Editing a minibinder against a 2Fe-2S ferredoxin

Target, a 2Fe-2S ferredoxin: MPKIVILPHQDLCPDGAVLEANSGETILDAALRNGIEIEHACEKSCACTTCHCIVREGFDSLPESSEQEDDMLDKAWGLEPESRLSCQARVTDEDLVVEIPRYTINHAREH

Starting binder: SRRLRRIKRLLEELLEELEERAKSVEDFEEIIEKFLERFEKVLSPRHLEKFKKLAKAMLKMMERRGGKLNMKQMRRHFKRFHKYVARNQ

Structure prediction before any mutation:
């Protein structure tokens, strides 16, 4: 089973986490199943950037992002070349190291 | 800024050369190495390392596709890199 290493995140996992993922499972679903509550305001519909993550290792192992994901990612604060929407990025057979951004463009999602 | 425009032009030149001349993994590596010297003059050490990491990821993706580049995805990755540099000058 591939593993996802989540880098330390002050609010979600201060010491980081190591998750076991199922092949074909999204990064978001694996995180949620393990109590790491990455924001997903659009309910995984690829219509927001709150589930933005940066795949520090294993980026090239992920299925290529769709045009819809890429269009949405282009709006993300803190966008990096290895950025993905965690609700869309499906784990294959390789391990990942994932960083969750500390801030999004709209920090006040409950406004 | 003038520096950001130079970086954008270098990325565009790199894309053009990759599209025209990168017929193999070896071609890709040679072209990237040629441009690294130019990028070193305009990118901070931090941004240069990010570019190198991106280039390695693209090389691995090319290898997985049997030595073929996806130029649409390549342009997308470079656009994101340029935005990243602009935001983190």
């Amino acid at each position: 089973m591939p593993k996802i290493v989540i880098l330390p995140h002050q609010d979600l996992c201060p010491d980081g986490a190591v998750l076991e993922a199922n092949s074909g499972e999204t990064i978001l679903d694996a995180a949620l199943r393990n109590g790491i509550e990455i924001e997903h305001a659009c309910e995984k519909s690829c219509a927001c950037t709150t589930c933005h993550c940066i795949v520090r290792e294993g980026f090239d192992s992920l299925p290529e992002s769709s045009e819809q994901e890429d269009d949405m990612l282009d709006k993300a604060w803190g966008l990096e070349p290895e950025s993905r929407l965690s609700c869309q990025a499906r784990v294959t057979d390789e391990d990942l190291v994932v960083e969750i951004p500390r801030y999004t463009i709209n920090h006040a999602r409950e406004h | 800024s003038r520096r950001l425009r130079r970086i954008k032009r270098l990325l565009e030149e790199l894309l053009e050369e990759l599209e025209e001349r990168a017929k193999s993994v070896e071609d890709f590596e040679e072209i990237i190495e040629k441009f690294l010297e130019r990028f070193e003059k305009v990118l901070s050490p931090r941004h240069l390392e990010k570019f190198k990491k991106l280039a390695k990821a693209m090389l691995k993706m090319m290898e997985r596709r049997g030595g073929k580049l996806n130029m649409k995805q390549m342009r997308r990755h470079f656009k994101r890199f340029h935005k990243y540099v602009a935001r983190n000058q």

All structures and outcomes here are computed, so each verdict is a prediction and none is a laboratory measurement.

Trial 1. True or false: the A57P variant is predicted to outperform the running best, the starting binder, in binding the target.

Result: False, it is predicted to underperform. A57, in the binder's third helix, only grazes target F59 and D60, and with proline the complex cannot be placed reliably. Proline lacks the backbone NH that a helix needs, so it probably distorts this one.

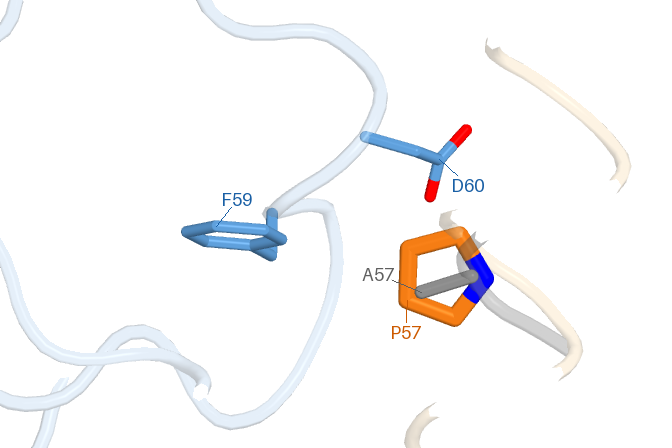
A57P overlaid on the earlier pose beside target F59 and D60, with the old side chain gray, the new one orange and target residues blue. Only one of the repeated predictions is pictured each time, with dashes for its possible hydrogen bonds; the discussion ignores those that don't recur across predictions.

Trial 2. Does R64G make the modelled binder stickier to the target?

Result: No, about equally sticky, so the edit is set aside. R64, in helix 3, forms salt bridges with target D60 and E94 and rests against S61. Glycine keeps no lasting contact, while binder A57 settles against target F59. The bridges seem dispensable in this design.

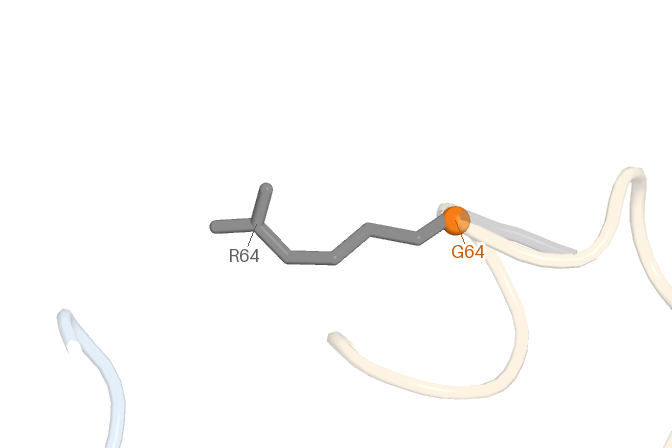
R64G with the old binder overlaid on the new pose, and no target residue near enough to draw.

Trial 3. Is it correct to say that K50A outperforms the running best in predicted binding?

Result: Incorrect; performance is on par, and K50 stays. This helix 3 lysine pairs with target E80 and E82 but also lies near the positive target R56. Alanine gives up both attraction and repulsion, which may roughly cancel. Binder K56 also gains a salt bridge to target D60 as binder R64 loses its own.

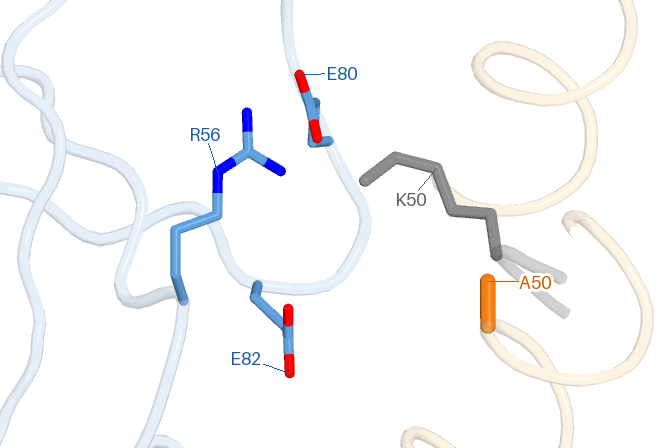
K50A with target R56, E80 and E82.

Trial 4. Is L54Q predicted to be harmful or helpful?

Result: Harmful, apparently. L54, in helix 3, lies against target P81, and glutamine leaves no dependable binding arrangement. A polar amide may be a poor substitute for leucine beside the nonpolar proline ring.

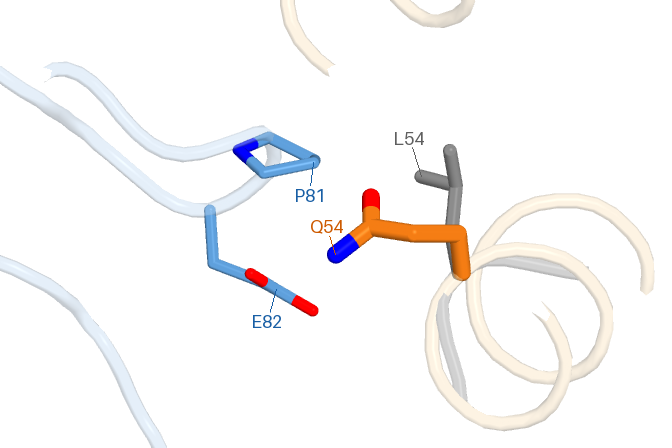
L54Q overlaid on the earlier pose, with target P81 and E82.

Trial 5. Does L54M gain or lose predicted affinity compared with the running best?

Result: Neither; predicted affinity is conserved, and leucine stays. Methionine does not hold the contact with target P81, though binder M61 now reaches target F59. Hydrophobic character at position 54 may therefore matter more than that particular contact.

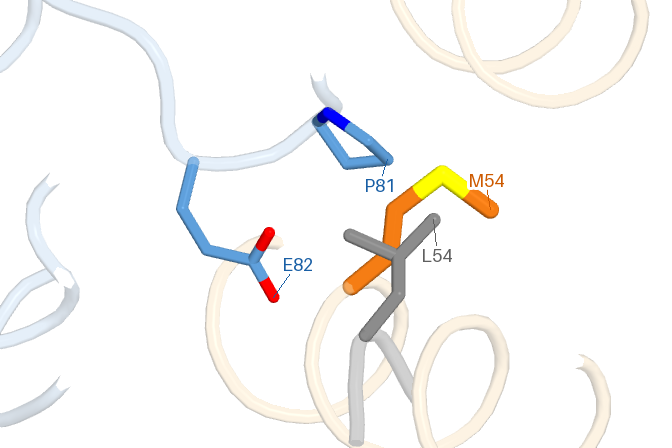
L54M with target P81 and E82.

Trial 6. True or false: L54R would outperform the running best in modelled binding.

Result: False, it would underperform. With arginine replacing the leucine against target P81, the binder's placement becomes uncertain, even though the acidic target E82 is nearby. Taken with glutamine and methionine, this suggests that the position prefers a nonpolar side chain.

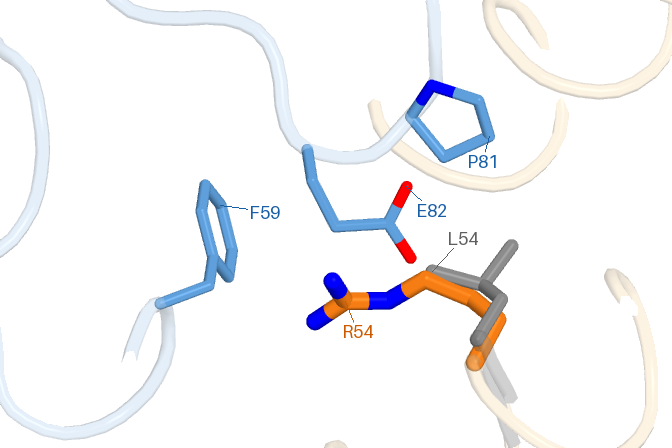
L54R with target F59, P81 and E82.

Trial 7. Is Y84D expected to make the binder stickier?

Result: No, less sticky. Y84, in the binder's fourth helix, leans on target E80, and the aspartate variant finds no convincing fit. Losing the broad ring and placing a negative charge beside a glutamate could both contribute.

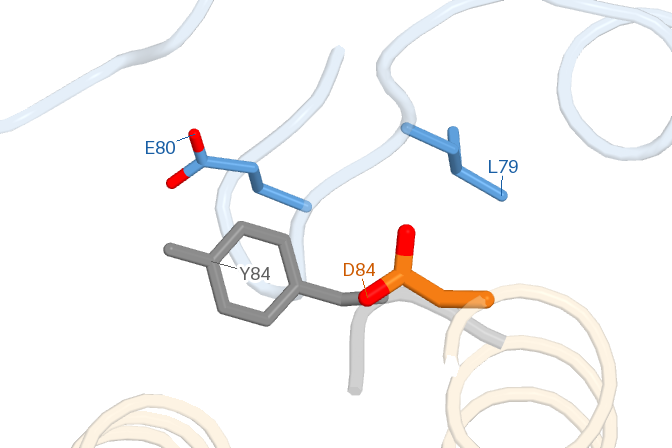
Y84D with target L79 and E80.

Trial 8. Is it correct that R87N outperforms the running best in computed binding?

Result: Correct; it outperforms it and becomes the running best. R87, in helix 4, hydrogen-bonds to the backbone of target L79, whereas asparagine has no persistent partner. In helix 3, A57 now packs against target F59 and D60, and binder K60 gains a salt bridge to D60 while binder R64 loses its bridges. The benefit may come from this reseating, since the local contacts do not explain it.

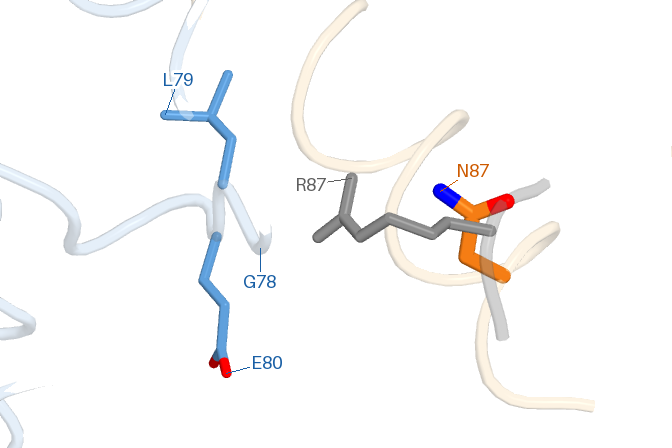
R87N with target G78, L79 and E80.

Trial 9. With N87 in place, is A57P predicted to be harmful or helpful?

Result: Harmful, apparently, and severely so. A57 now sits directly on target F59 and D60, and proline again leaves the complex poorly defined. A kink here would probably disturb both that packing and the neighboring contacts along helix 3.

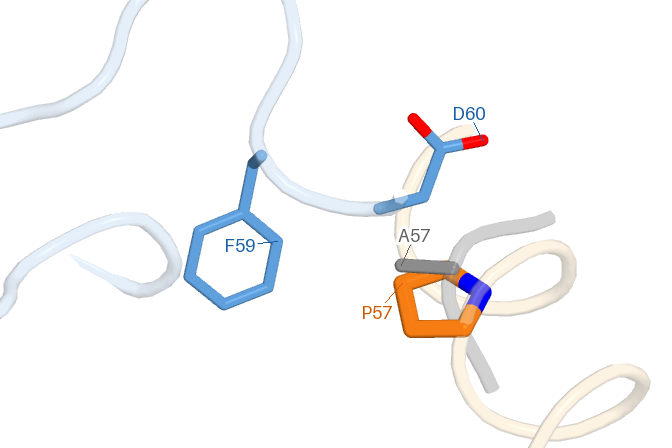
A57P with target F59 and D60.

Trial 10. Does K60Y gain or lose predicted affinity against the running best?

Result: It loses a great deal of predicted affinity. Binder K60, in helix 3, lies along target D60 and forms salt bridges with it and E94. With tyrosine, no trustworthy arrangement emerges. A bulky neutral ring presumably cannot replace a flexible positive side chain between these acids.

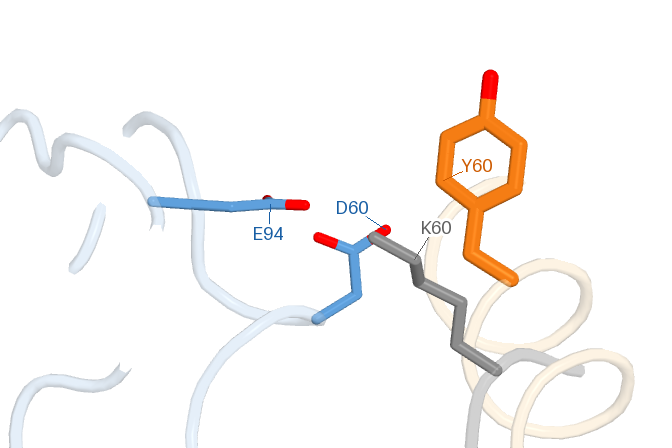
K60Y with target D60 and E94.

Trial 11. True or false: R80S is predicted to bind better than the running best.

Result: False, it is predicted to bind far worse. Binder R80, in helix 4, bridges to target D70 and D74, hydrogen-bonds to the D70 backbone and packs against L73 and L79. The serine variant has no reliable docking position. Serine is short and uncharged, so it likely replaces neither arginine's charged tip nor its long stem.

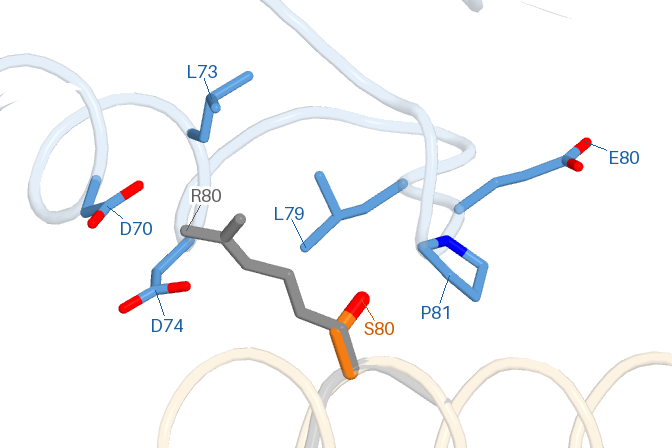
R80S overlaid on the earlier pose, with target D70, L73, D74 and L79 among the residues drawn.

Trial 12. Does R64I make the binder stickier in the prediction?

Result: No, far less sticky. In the running best, binder R64 hydrogen-bonds to the backbone of target D60 and L62, and isoleucine leaves the placement in doubt. Glycine was tolerated in the starting design, so losing arginine may not be the whole cause. A branched, greasy group may suit this polar spot badly, or the bonds may matter more since R87N.

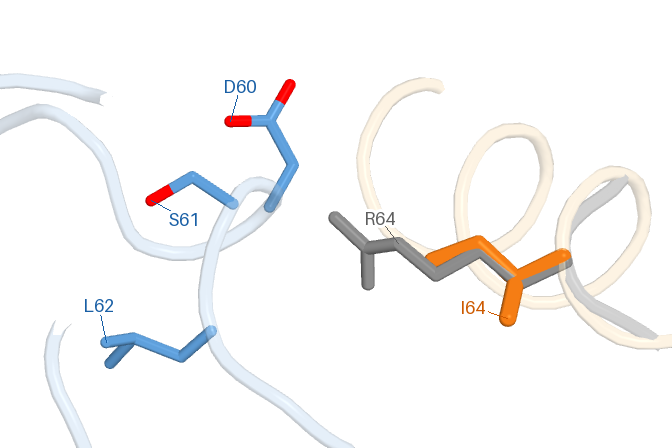
R64I overlaid on the earlier pose, with target D60, S61 and L62.

Trial 13. Is it correct to expect R76Y to outperform the running best in binding?

Result: Incorrect; it is predicted to underperform by a wide margin. R76, in helix 4, forms salt bridges with target D70, D71 and D74 and a hydrogen bond to the E67 backbone. Tyrosine yields no credible complex, probably because it cannot balance the charge of this acidic target helix.

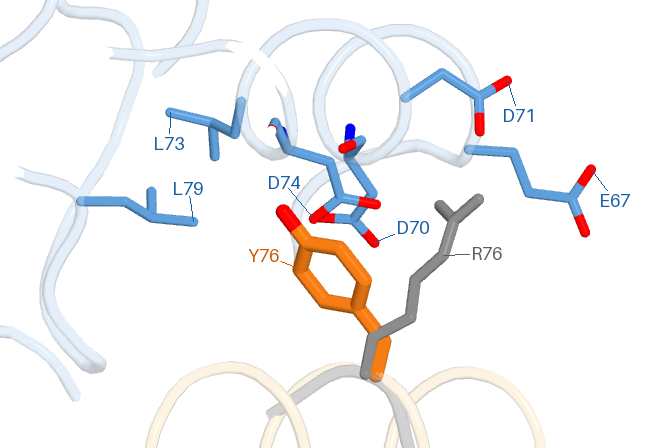
R76Y overlaid on the earlier pose, with target E67, D70, D71 and D74 among the residues drawn.

Trial 14. Is N70Q harmful or helpful to modelled binding?

Result: Neither, apparently, and asparagine stays. Binder N70, in the loop between helices 3 and 4, only brushes target E64, and glutamine makes no lasting contact. Some helix 3 contacts reshuffle with no net effect, suggesting that little depends on which amide sits here.

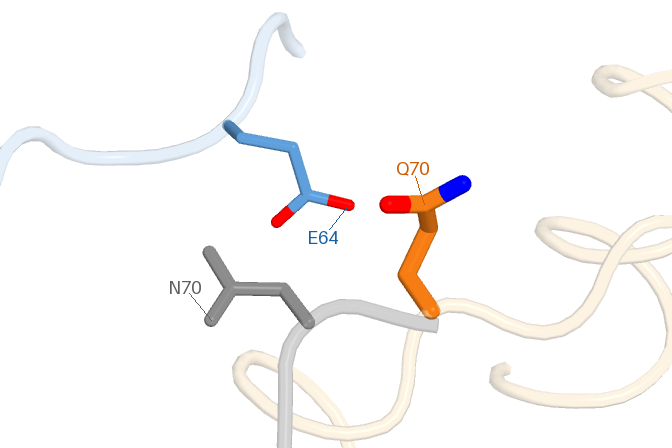
N70Q with target E64.

Trial 15. Does K60R gain or lose predicted affinity relative to the running best?

Result: It gains predicted affinity and becomes the running best, joining R87N. Arginine keeps lysine's packing on target D60 and its salt bridges to D60 and E94. The partners are unchanged, so they do not explain the gain, though arginine's broad charged tip may span the acids better. The contrast with tyrosine points to positive charge as the need here.

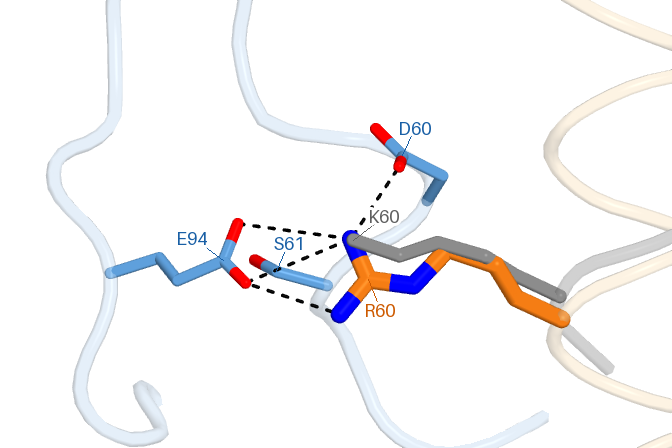
K60R with target D60, S61 and E94.

Trial 16. True or false: R64L would outperform the running best in computed binding.

Result: False, it would fall far short. Leucine cannot make arginine's hydrogen bonds to the backbone of target D60 and L62, and the binder no longer docks convincingly. As with isoleucine, nonpolar bulk beside polar backbone groups is a plausible cause, and one that glycine would avoid.

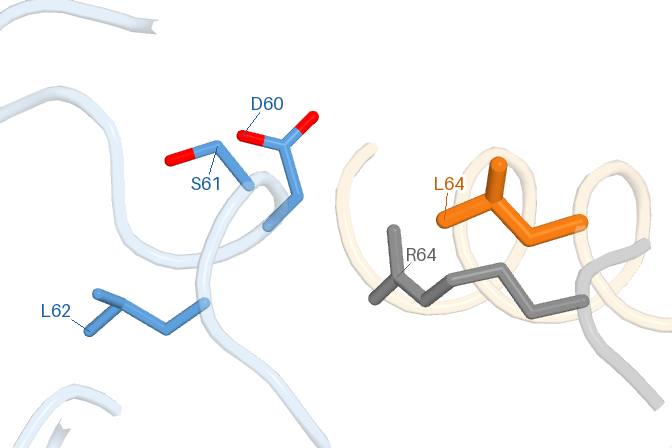
R64L with target D60, S61 and L62.

Trial 17. Is M61R predicted to make the binder stickier?

Result: Yes, much stickier, and it is carried forward with R87N and K60R as the running best. Binder M61, in helix 3, rests against target E64. Arginine keeps that contact and adds positive charge to an acidic neighborhood, which may outweigh its closeness to the positive target R84. No new salt bridge appears, so the contacts only partly account for so large a gain.

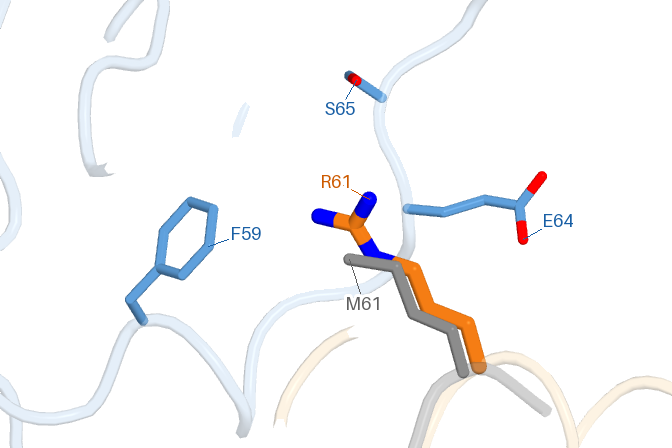
M61R with target F59, E64 and S65.

Trial 18. Is it correct that K53E outperforms the running best in predicted binding?

Result: Incorrect; it underperforms badly. K53, in helix 3, hydrogen-bonds to the backbone of target R56. Glutamate loses that bond and sits near the like-charged target E82. Binder K56 also lets go of target D60, and A57 of target F59. Repulsion probably shifts the helix, and new contacts by binder L54 and R61 do not compensate.

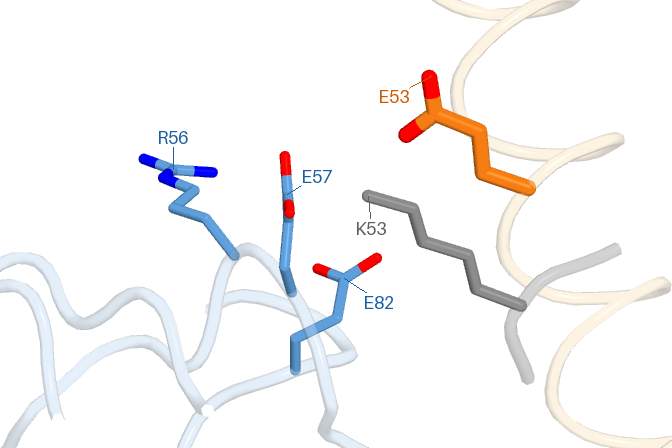
K53E with target R56, E57 and E82.

Trial 19. With R60 and R61 also in place, is A57P predicted to be harmful or helpful?

Result: Harmful, apparently, and greatly so. Alanine still packs against target F59 and D60, and proline once more leaves no dependable complex. The added arginines do not seem to make up for a disrupted helix.

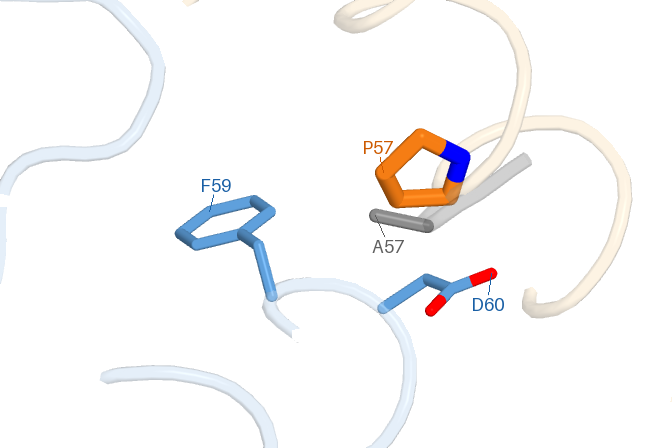
A57P with target F59 and D60.

The best design overall carries K60R, M61R and R87N. It is predicted to bind far better than the starting binder, with a confidently modelled interface.

Final binder: SRRLRRIKRLLEELLEELEERAKSVEDFEEIIEKFLERFEKVLSPRHLEKFKKLAKAMLRRMERRGGKLNMKQMRRHFKRFHKYVANNQ

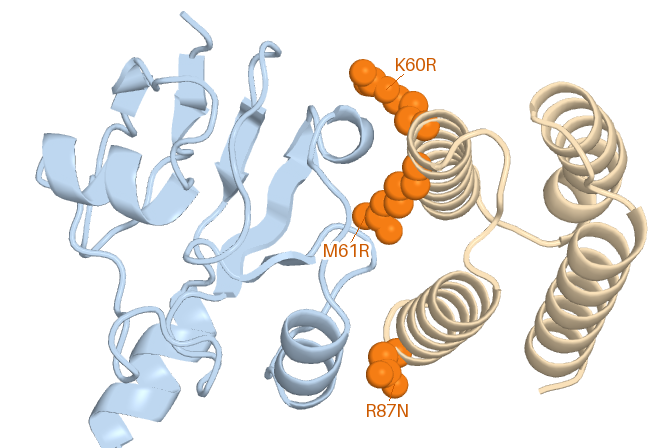
The whole final complex, with the target pale blue, the binder pale orange and the side chains that differ from the start as orange spheres.

Against this acidic surface, the predictions favor long, positive side chains presented by intact helices. On binder helix 4, R76 and R80 engage the target patch formed by D70, D71 and D74, with R80 also covering L73 and L79. On binder helix 3, they favor arginine at 60 for target D60 and E94, arginine at 61 beside target E64, and K53 and R64 for hydrogen bonds to the target backbone.

Among uncharged residues, the predictions favor keeping alanine at binder position 57 against target F59 and D60, leucine or methionine at 54, and tyrosine at 84 against target E80 and P81. Positive charge is not needed everywhere: asparagine does better than arginine at 87, and positions 50 and 70 tolerate the edits tried.

They disfavor proline at 57, acidic residues at 53 or 84, polar or charged residues at 54, bulky hydrophobic residues at 64, tyrosine at 60 or 76, and a short neutral side chain at 80.